Reading a Nanobody Interface One Mutation at a Time

Two acids stand side by side on the surface of this target, and the second of them, an aspartate, is the residue to watch. It carries a negative charge at the edge of the site, close to a loop with a proline in it, so a binder has to satisfy a charge and a greasy patch at once. The target is a STAS domain-containing protein from an unclassified member of the Bacteroidota, and the sequence may be one domain of a longer protein. The binder is a nanobody, a single antibody domain that makes much of its contact through three loops, CDR1, CDR2 and CDR3.

Every structure and every binding outcome described here is computed, not measured. Whether any of these designs really binds is unknown.

Target sequence: MSRTKTITYKGEDIFYMDFSNAKDRQEVSDVMKDSIAYIRNQPLGSVMALTNMENIFFNMDIKDDFQHFIKDNKPYIKTSSLFGLSGLARILFNGLMKITGRDIRSYETMIDAQEFLLKRN

Starting nanobody sequence: QVKLQESGGGLVQPGESLTLSCAVSVRLSKHYRMGWYRQAPGKQREMVASINSKGITYYLDSVKGRFTVSRDNTKNTVKLQMNSLKPEDTAIYYCNALGVINGKRYRYWGQGTQVTVSS

The predicted pose of the binder on its target:
């Protein structure tokens, strides 16, 4: 199954990025590359993004990769949410939000994250 | 207002090709990304390809290498070349325009054209 795709949820076209269970930097980078192809293809300020972060391996190199990814995608994003962060990854990601100035909300479940995107549409 | 009209659908055998065309009623602007979506019976609509005003493309993984999207600003048309068609490509195909102007989203859909790949 593809790690990136568009999905329809309650009539809205949401771009889904699946980083779940990524075990190393290369797996994370591959998803980022595919995501950039979609995101940078869309009009500025148009993308509703949903990110699955369940069971992701997270270290300082991956944190730095996400910092650049989040910063560079910012002009294209209308609203963004994620789900499945836990433990140290949640702490590191919260730090990324302060550094990048992004407002990516974190939820426990996919459905809660999807509902947030609809409220902000 | 942007009006979109698809053509070129039909019935083909597996492995054959089709070219879908989308006529656009207004001059394409730098704010509009053009896309092709499909919807099979009982499935949700999904994007299969898109092309922005700079010609940068995106493809669904299952169609990469088989489908090619292009736009012709002189003729105000967007095309989807579909090669090596498979039964799972059977769907209604829709042309779509998405633009963001002064922070507001404008999305337009065509009425769709049926593509059927027999088994």
């Amino acid at each position: 199954m593809s790690r990136t795709k568009t999905i329809t949820y309650k009539g809205e076209d949401i771009f889904y990025m699946d980083f779940s269970n990524a075990k190393d930097r290369q797996e994370v980078s591959d998803v980022m590359k595919d995501s950039i192809a979609y995101i940078r293809n869309q009009p500025l300020g148009s993308v509703m993004a949903l990110t699955n972060m369940e069971n992701i391996f997270f270290n300082m190199d991956i944190k730095d990769d996400f910092q650049h990814f989040i910063k560079d995608n910012k002009p294209y994003i209308k609203t963004s949410s994620l789900f499945g962060l836990s433990g140290l990854a949640r702490i590191l990601f919260n730090g990324l939000m302060k550094i990048t100035g992004r407002d990516i909300r974190s939820y426990e479940t996919m459905i809660d994250a999807q509902e947030f995107l609809l409220k902000r549409n | 207002q942007v009006k979109l009209q698809e053509s070129g659908g039909g019935l083909v055998q597996p492995g054959e090709s089709l070219t879908l065309s989308c006529a656009v009623s207004v001059r394409l602007s730098k704010h509009y990304r053009m896309g092709w979506y499909r919807q099979a019976p009982g499935k949700q609509r999904e994007m299969v390809a898109s092309i922005n005003s700079k010609g940068i493309t995106y493809y669904l993984d299952s169609v990469k290498g088989r489908f090619t999207v292009s736009r012709d600003n002189t003729k105000n048309t967007v095309k989807l070349q579909m090669n090596s068609l498979k039964p799972e490509d059977t769907a209604i195909y829709y042309c779509n325009a998405l633009g963001v102007i002064n922070g507001k989203r404008y999305r337009y859909w065509g009425q769709g054209t049926q593509v059927t790949v027999s088994s």

Residues are numbered sequentially along each chain as shown, not by an antibody scheme. The aspartate is D13 of the target, its acidic neighbour is E12, and the loop runs through Q42, P43, L44, G45 and S46. In the starting model, the binder's CDR3 places R105 against E12 and R107 against D13, both as salt bridges. L98 and V100, also in CDR3, pack on P43. From CDR1, R33 hydrogen-bonds to Q42 and packs on P43. CDR2 covers the target's helix: Y58 packs on A37, Y38 and N41, while S50 hydrogen-bonds to N41. The framework residues Y37, Q44, R45 and M47 add contacts to D13, T8 and T6.

Each variant below is made from the best design so far, which we call the parent sequence. A variant predicted to be better becomes the new parent; otherwise the parent stays. Try to guess each outcome from the mutation before reading on.

The first variant is N52P/T57W/Y58F, three mutations in CDR2. The binder carrying them is predicted to underperform the parent sequence, so the start remains the parent. P52 still packs on the target's N41, and W57 touches N41 as lightly as T57 did. F58 keeps A37 and N41 but no longer packs on Y38. The whole pose shifts: R33 now packs on N41, and the backbones of S50 and K54 hydrogen-bond to N41 and Y76, while Y37 loses D13 and the side chain of Q44 loses the backbone of T8. Perhaps the new contacts do not repay the lost polar ones, but the three mutations came together and none can be blamed alone.

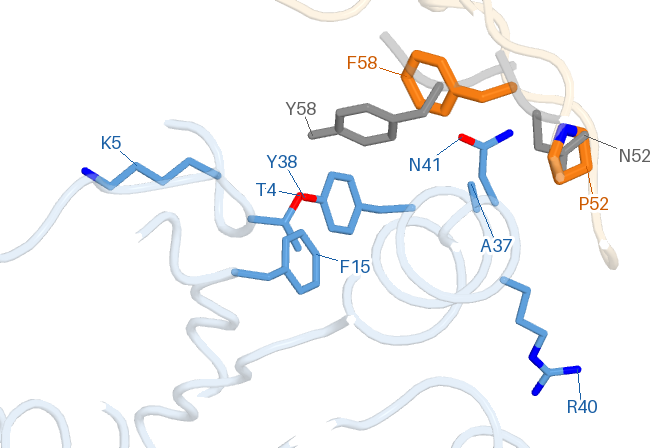
Close-up of N52P and Y58F, with the old side chains in gray, the new ones in orange, and target residues including A37, Y38 and N41 in blue. The close-ups each come from a single predicted structure, whose polar contacts are dashed; only those that persist from model to model count as bonds in the text.

Next comes R107N, in CDR3, which replaces a long, positively charged side chain with a short, neutral one. Its consequence for complex formation with the target is a predicted gain, and N107 is carried forward. This may surprise you, because R107 makes a salt bridge with D13 and N107 only grazes that residue. Other parts of the binder make up for it: W109 now packs on D13, and the side chain of R105 hydrogen-bonds to the backbone of S46. D61 loses its hydrogen bond to S2, and V100 no longer packs on P43. One inference is that the smaller asparagine leaves its neighbours more room around the acid.

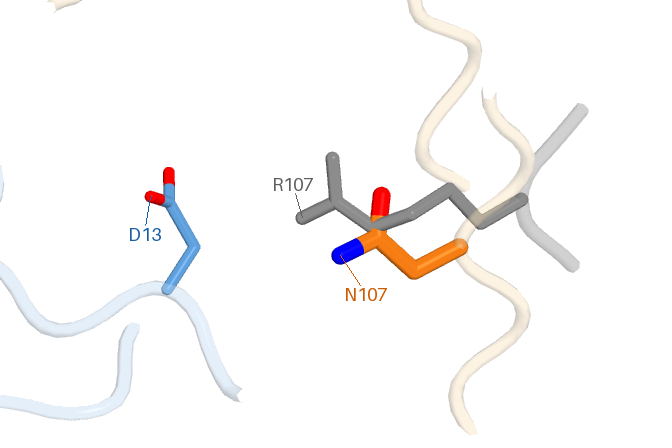
Close-up of R107N beside target residue D13.

S50D puts a negative charge at the start of CDR2. It is probably a much worse binder, on the model's evidence, and S50 stays. In the parent, S50 makes only light contact with the target's N41 and Q42. With D50 the prediction settles on no clear way of binding, so there are no new contacts to read. A likely reason is that a charged side chain is costlier to bury here than a small neutral one.

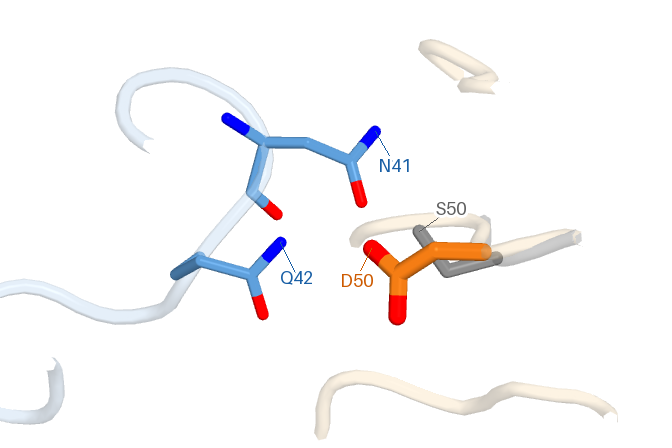
Close-up of S50D laid onto the parent's pose, near target residues N41 and Q42.

L98I, in CDR3, exchanges one greasy side chain for another of the same size but a different shape. The binder with this mutation is predicted to match the parent sequence, roughly, and L98 is kept. L98 packs on P43 and S46, whereas I98 packs on D13. R33 gains a hydrogen bond to Y38. Against that, Q44 loses the backbone of T8, the backbone of M47 loses its hydrogen bond to T6, and Y58 loses A37. The similar size and greasiness of the two side chains may be why the balance hardly moves.

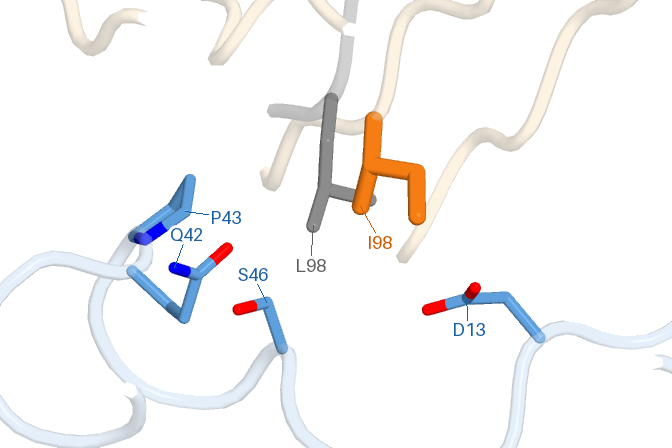
Close-up of L98I, with target residues D13, Q42, P43 and S46.

N52L, in the middle of CDR2, trades a polar side chain for a greasy one. Its consequence for complex formation is a predicted loss, and N52 stays. N52 does little in the parent, brushing R40 and N41, while L52 packs on P43. That sounds like an improvement, and the backbone of G103 also gains a hydrogen bond to K78. But L98 gives up its own packing on P43, and Q44 loses the backbone of T8. The new greasy contact seems to replace an old one, not add to it.

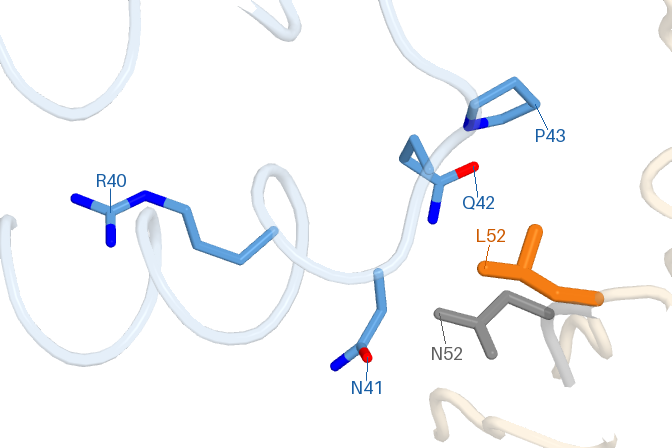
Close-up of N52L, with target residues R40, N41, Q42 and P43.

N52H/L98F/V100S changes one residue in CDR2 and two in CDR3. It is probably a worse binder by the same kind of prediction, and the parent sequence is unchanged. H52 packs on N41, F98 still packs on P43 and S46, and S100 still packs on S46. The backbone of G103 gains K78, and the side chain of R105 gains the backbone of D13. The one listed loss is W109's packing on D13. These contacts do not account well for the result, and nothing here separates the three mutations.

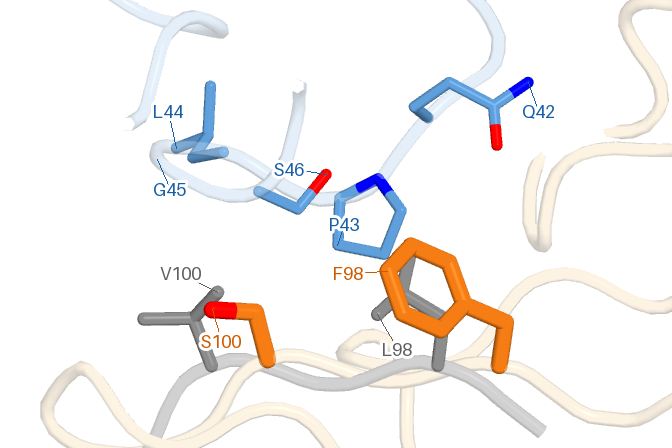
Close-up of L98F and V100S, with the target's loop residues Q42 to S46.

Y58K, near the end of CDR2, replaces an aromatic ring with a flexible, positively charged chain. The binder with this mutation is predicted to fall far behind the parent sequence, so Y58 remains. In the parent, Y58 packs on A37 and Y38 of the target's helix. With K58 the model finds no binding arrangement it can trust. The simplest inference is that the lysine cannot replace the packing of the ring.

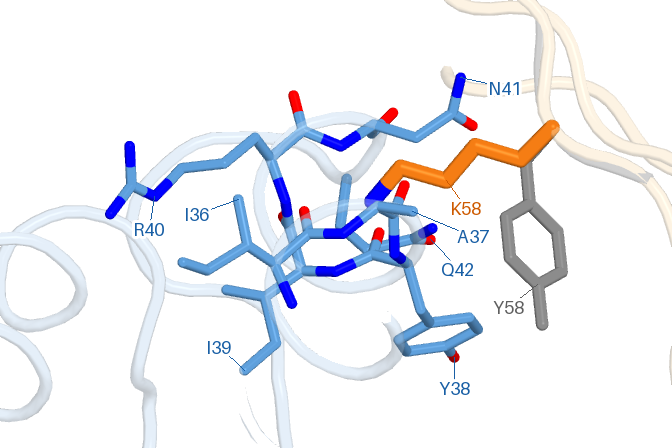
Close-up of Y58K laid onto the parent's pose, with target residues including A37, Y38 and N41.

Y58D tests the same position with the opposite charge and a shorter side chain. Its consequence for complex formation is a large predicted loss, and Y58 again remains. The contacts at stake are the same, on A37 and Y38, and again no dependable complex is predicted. Since both charges fail, the sign of the charge is unlikely to be the main problem; losing the aromatic ring explains both results more simply.

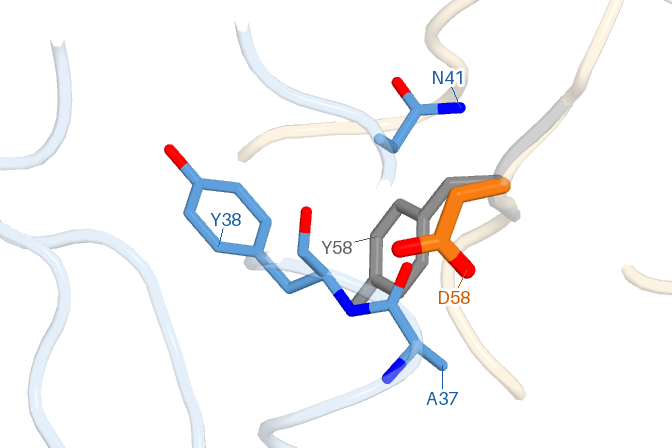
Close-up of Y58D laid onto the parent's pose, with target residues A37, Y38 and N41.

S50Y returns to the start of CDR2 and puts a large aromatic side chain where the small serine was. It is probably a better binder, according to the model, and Y50 is carried forward. S50 only skims N41 and Q42, but Y50 packs on Y38 and hydrogen-bonds to Q42. R33 gains a hydrogen bond to Y38 as well. The price is Q44's bond to the backbone of T8, the M47 backbone's bond to T6, and Y58's packing on A37. The added size, with a polar hydroxyl on the ring, plausibly lets this position do work that serine could not.

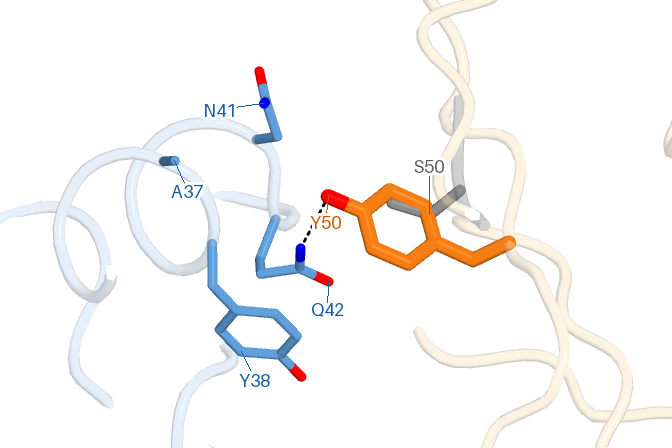
Close-up of S50Y, with target residues A37, Y38, N41 and Q42.

Y50H/I56V/G99R changes two residues in CDR2 and one in CDR3. The binder with these mutations is predicted to underperform the parent sequence by a wide margin, and the parent stays. Y50 brings its packing on Y38 and its bond to Q42, I56 packs on N41, and G99 lies only lightly against P43. The variant yields no reliable pose. Losing the tyrosine's contacts may contribute, but the three mutations are not separated.

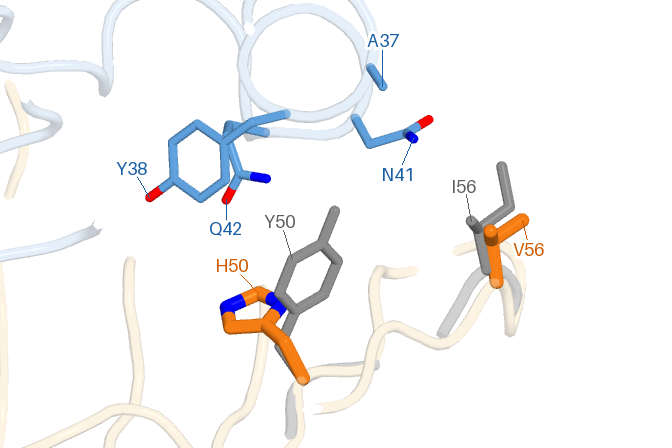
Close-up of Y50H and I56V laid onto the parent's pose, with target residues A37, Y38, N41 and Q42.

H31L, in CDR1, swaps a polar ring for a greasy chain. Its consequence for complex formation is a large predicted loss, and H31 stays for now. H31 has only a slight contact with P43, and with L31 the predicted complex is no longer dependable. So small a contact does not explain so large a drop, and we leave the cause open.

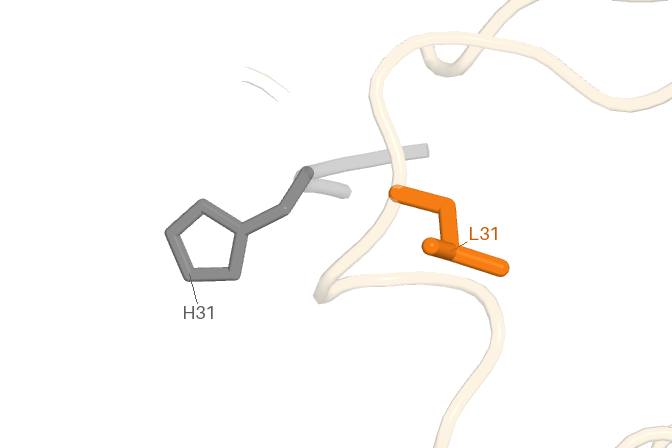
Close-up of H31L laid onto the parent's pose, with no target residue close enough to be drawn.

R33I, also in CDR1, removes a positive charge and leaves a greasy side chain. It is probably a far worse binder, as modelled, and R33 stays. R33 is busy in the parent: it forms a salt bridge with D13, hydrogen-bonds to Y38 and Q42, and packs on P43. The variant gives no trustworthy pose. Isoleucine can offer packing, but neither the charge nor the hydrogen bonds, which is a sufficient reason for the loss.

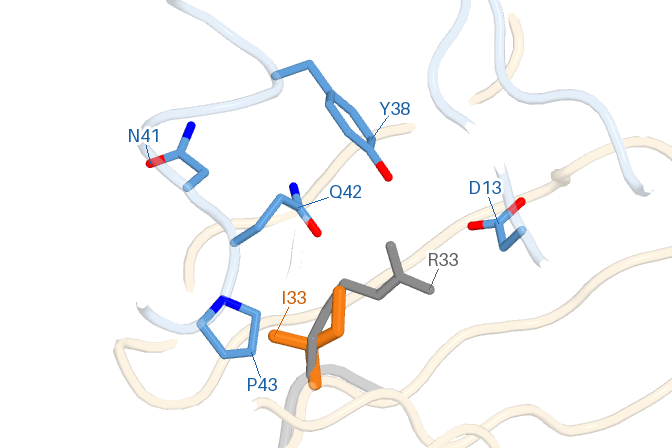
Close-up of R33I laid onto the parent's pose, with target residues D13, Y38, N41, Q42 and P43.

L98F, in CDR3, enlarges a greasy side chain into an aromatic ring. The binder with this mutation is predicted to do far worse than the parent sequence, and L98 is retained. L98 packs on S46 in this parent, and the variant has no well-defined pose. The ring may be too bulky here. Keep some doubt, though: F98 kept its contacts with P43 and S46 in the earlier triple variant, which was built before Y50 arrived.

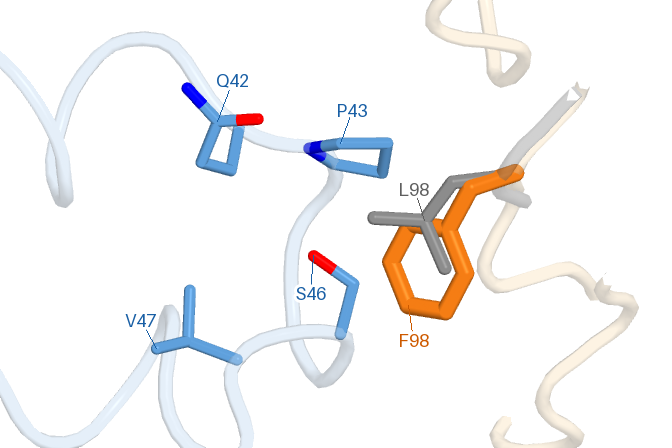
Close-up of L98F laid onto the parent's pose, with target residues Q42, P43, S46 and V47.

H31D/I56S/G99F touches all three CDRs, one mutation in each. The consequence for complex formation is a predicted gain, and all three mutations are carried forward. H31 barely meets P43, while D31 packs on it and its side chain hydrogen-bonds to the backbone of L44. S56 keeps only a trace of I56's packing on N41, and F99 has no lasting contact with the target. The backbone of G103 gains K78, while Y37 and Y50 lose their packing on D13 and Y38. The new polar contact of D31 is the most visible candidate for the gain, but no variant tests it alone.

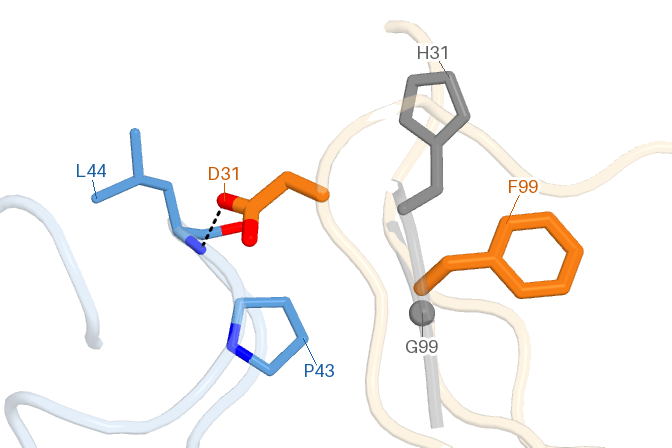
Close-up of H31D and G99F, with target residues P43 and L44.

R33Q asks whether a neutral side chain that can still hydrogen-bond will serve in CDR1. It is probably a far worse binder, again by prediction, and R33 stays. The same contacts are at risk as before: the salt bridge with D13, the hydrogen bonds to Y38 and Q42, and the packing on P43. No convincing complex is predicted. Glutamine keeps some hydrogen-bonding ability but has no charge to set against D13, so the charge itself appears to matter.

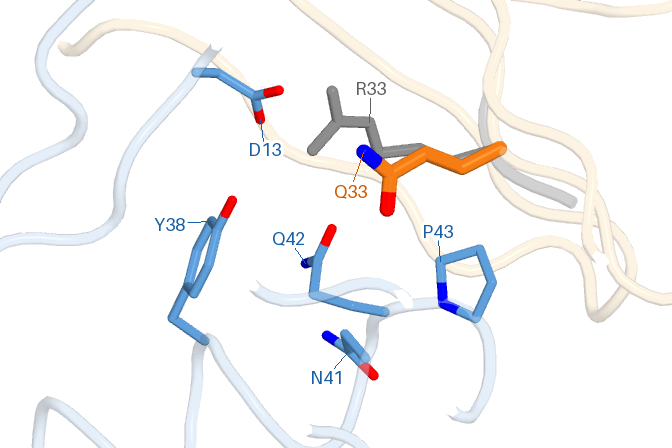
Close-up of R33Q laid onto the parent's pose, with target residues D13, Y38, N41, Q42 and P43.

D31T/Y32L/L98I makes two mutations in CDR1 and one in CDR3. The binder with all three is predicted to trail the parent sequence badly, so none is kept. D31 packs on P43 and holds the backbone of L44, Y32 meets P43 only in passing, and L98 packs on S46. The variant has no pose to rely on. Losing the contacts of D31 is a possible reason, but the mutations came as a group.

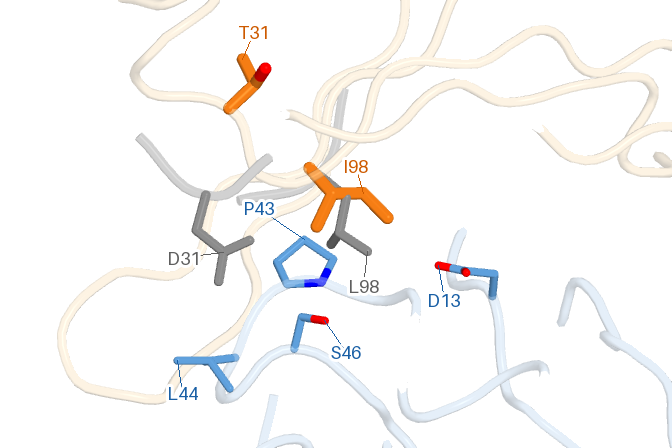
Close-up of D31T and L98I laid onto the parent's pose, with target residues D13, P43, L44 and S46.

L98I is now tried by itself in the current parent. Its consequence for complex formation is no clear predicted difference, and L98 stays. As in the older parent, the leucine's packing on S46 gives way to packing on D13, and two greasy side chains of equal size again seem interchangeable. This also casts suspicion for the preceding loss on D31T, Y32L or the two together, without proving it.

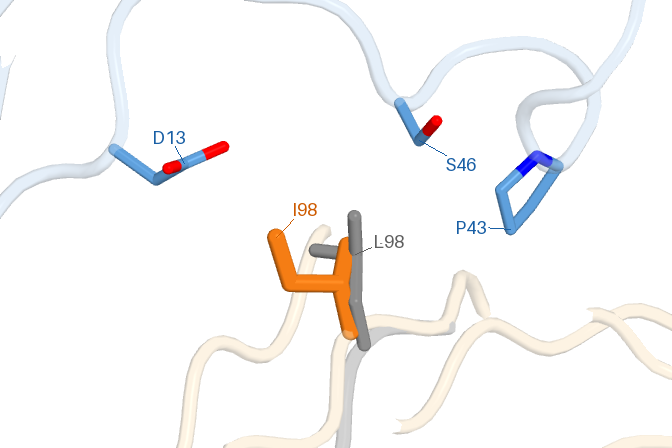
Close-up of L98I in the current parent, with target residues D13, P43 and S46.

The best design overall is therefore the parent that carries H31D, S50Y, I56S, G99F and R107N. It is predicted to be a far better binder than the start, and its modelled interface is a confident one.

Final nanobody sequence: QVKLQESGGGLVQPGESLTLSCAVSVRLSKDYRMGWYRQAPGKQREMVAYINSKGSTYYLDSVKGRFTVSRDNTKNTVKLQMNSLKPEDTAIYYCNALFVINGKRYNYWGQGTQVTVSS

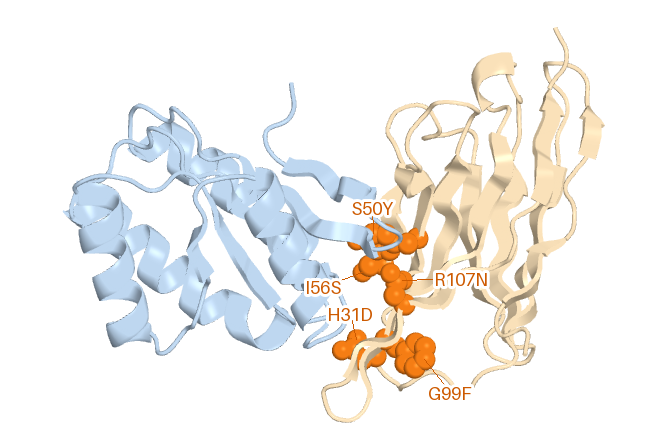
The whole final complex, with the target in pale blue, the binder in pale orange, and the side chains that differ from the start as orange spheres.

What does this target want from a binder? The predictions favor an arginine at position 33, where it meets D13, Y38, Q42 and P43; neither a greasy nor a neutral polar replacement holds up. They do not favor positive charge everywhere near the acids, since N107 does better than R107. R105, never varied, keeps its salt bridge with E12 in the final model and also reaches S46, M48, K78 and N121.

Against the target's helix and the start of its loop, they favor tyrosine at 50, which hydrogen-bonds to Q42 in the final model. Aspartate there is strongly disfavored, and histidine appears only in a losing group. At 58 they favor an aromatic side chain over either charge; phenylalanine was seen only in a group that did worse. Asparagine is the safest choice at 52, since leucine is worse alone and proline and histidine each belong to a losing group.

Facing the loop, position 98 wants a medium-sized greasy side chain, leucine or isoleucine, and phenylalanine is best avoided. At 31, aspartate looks promising and leucine poor, but the aspartate arrived with S56 and F99, so their separate shares remain unknown. In short, the predictions favor one well-placed positive charge for D13, a tyrosine reaching Q42, and modest greasy packing along the loop, and they warn against stray charges in CDR2 and excess bulk at 98.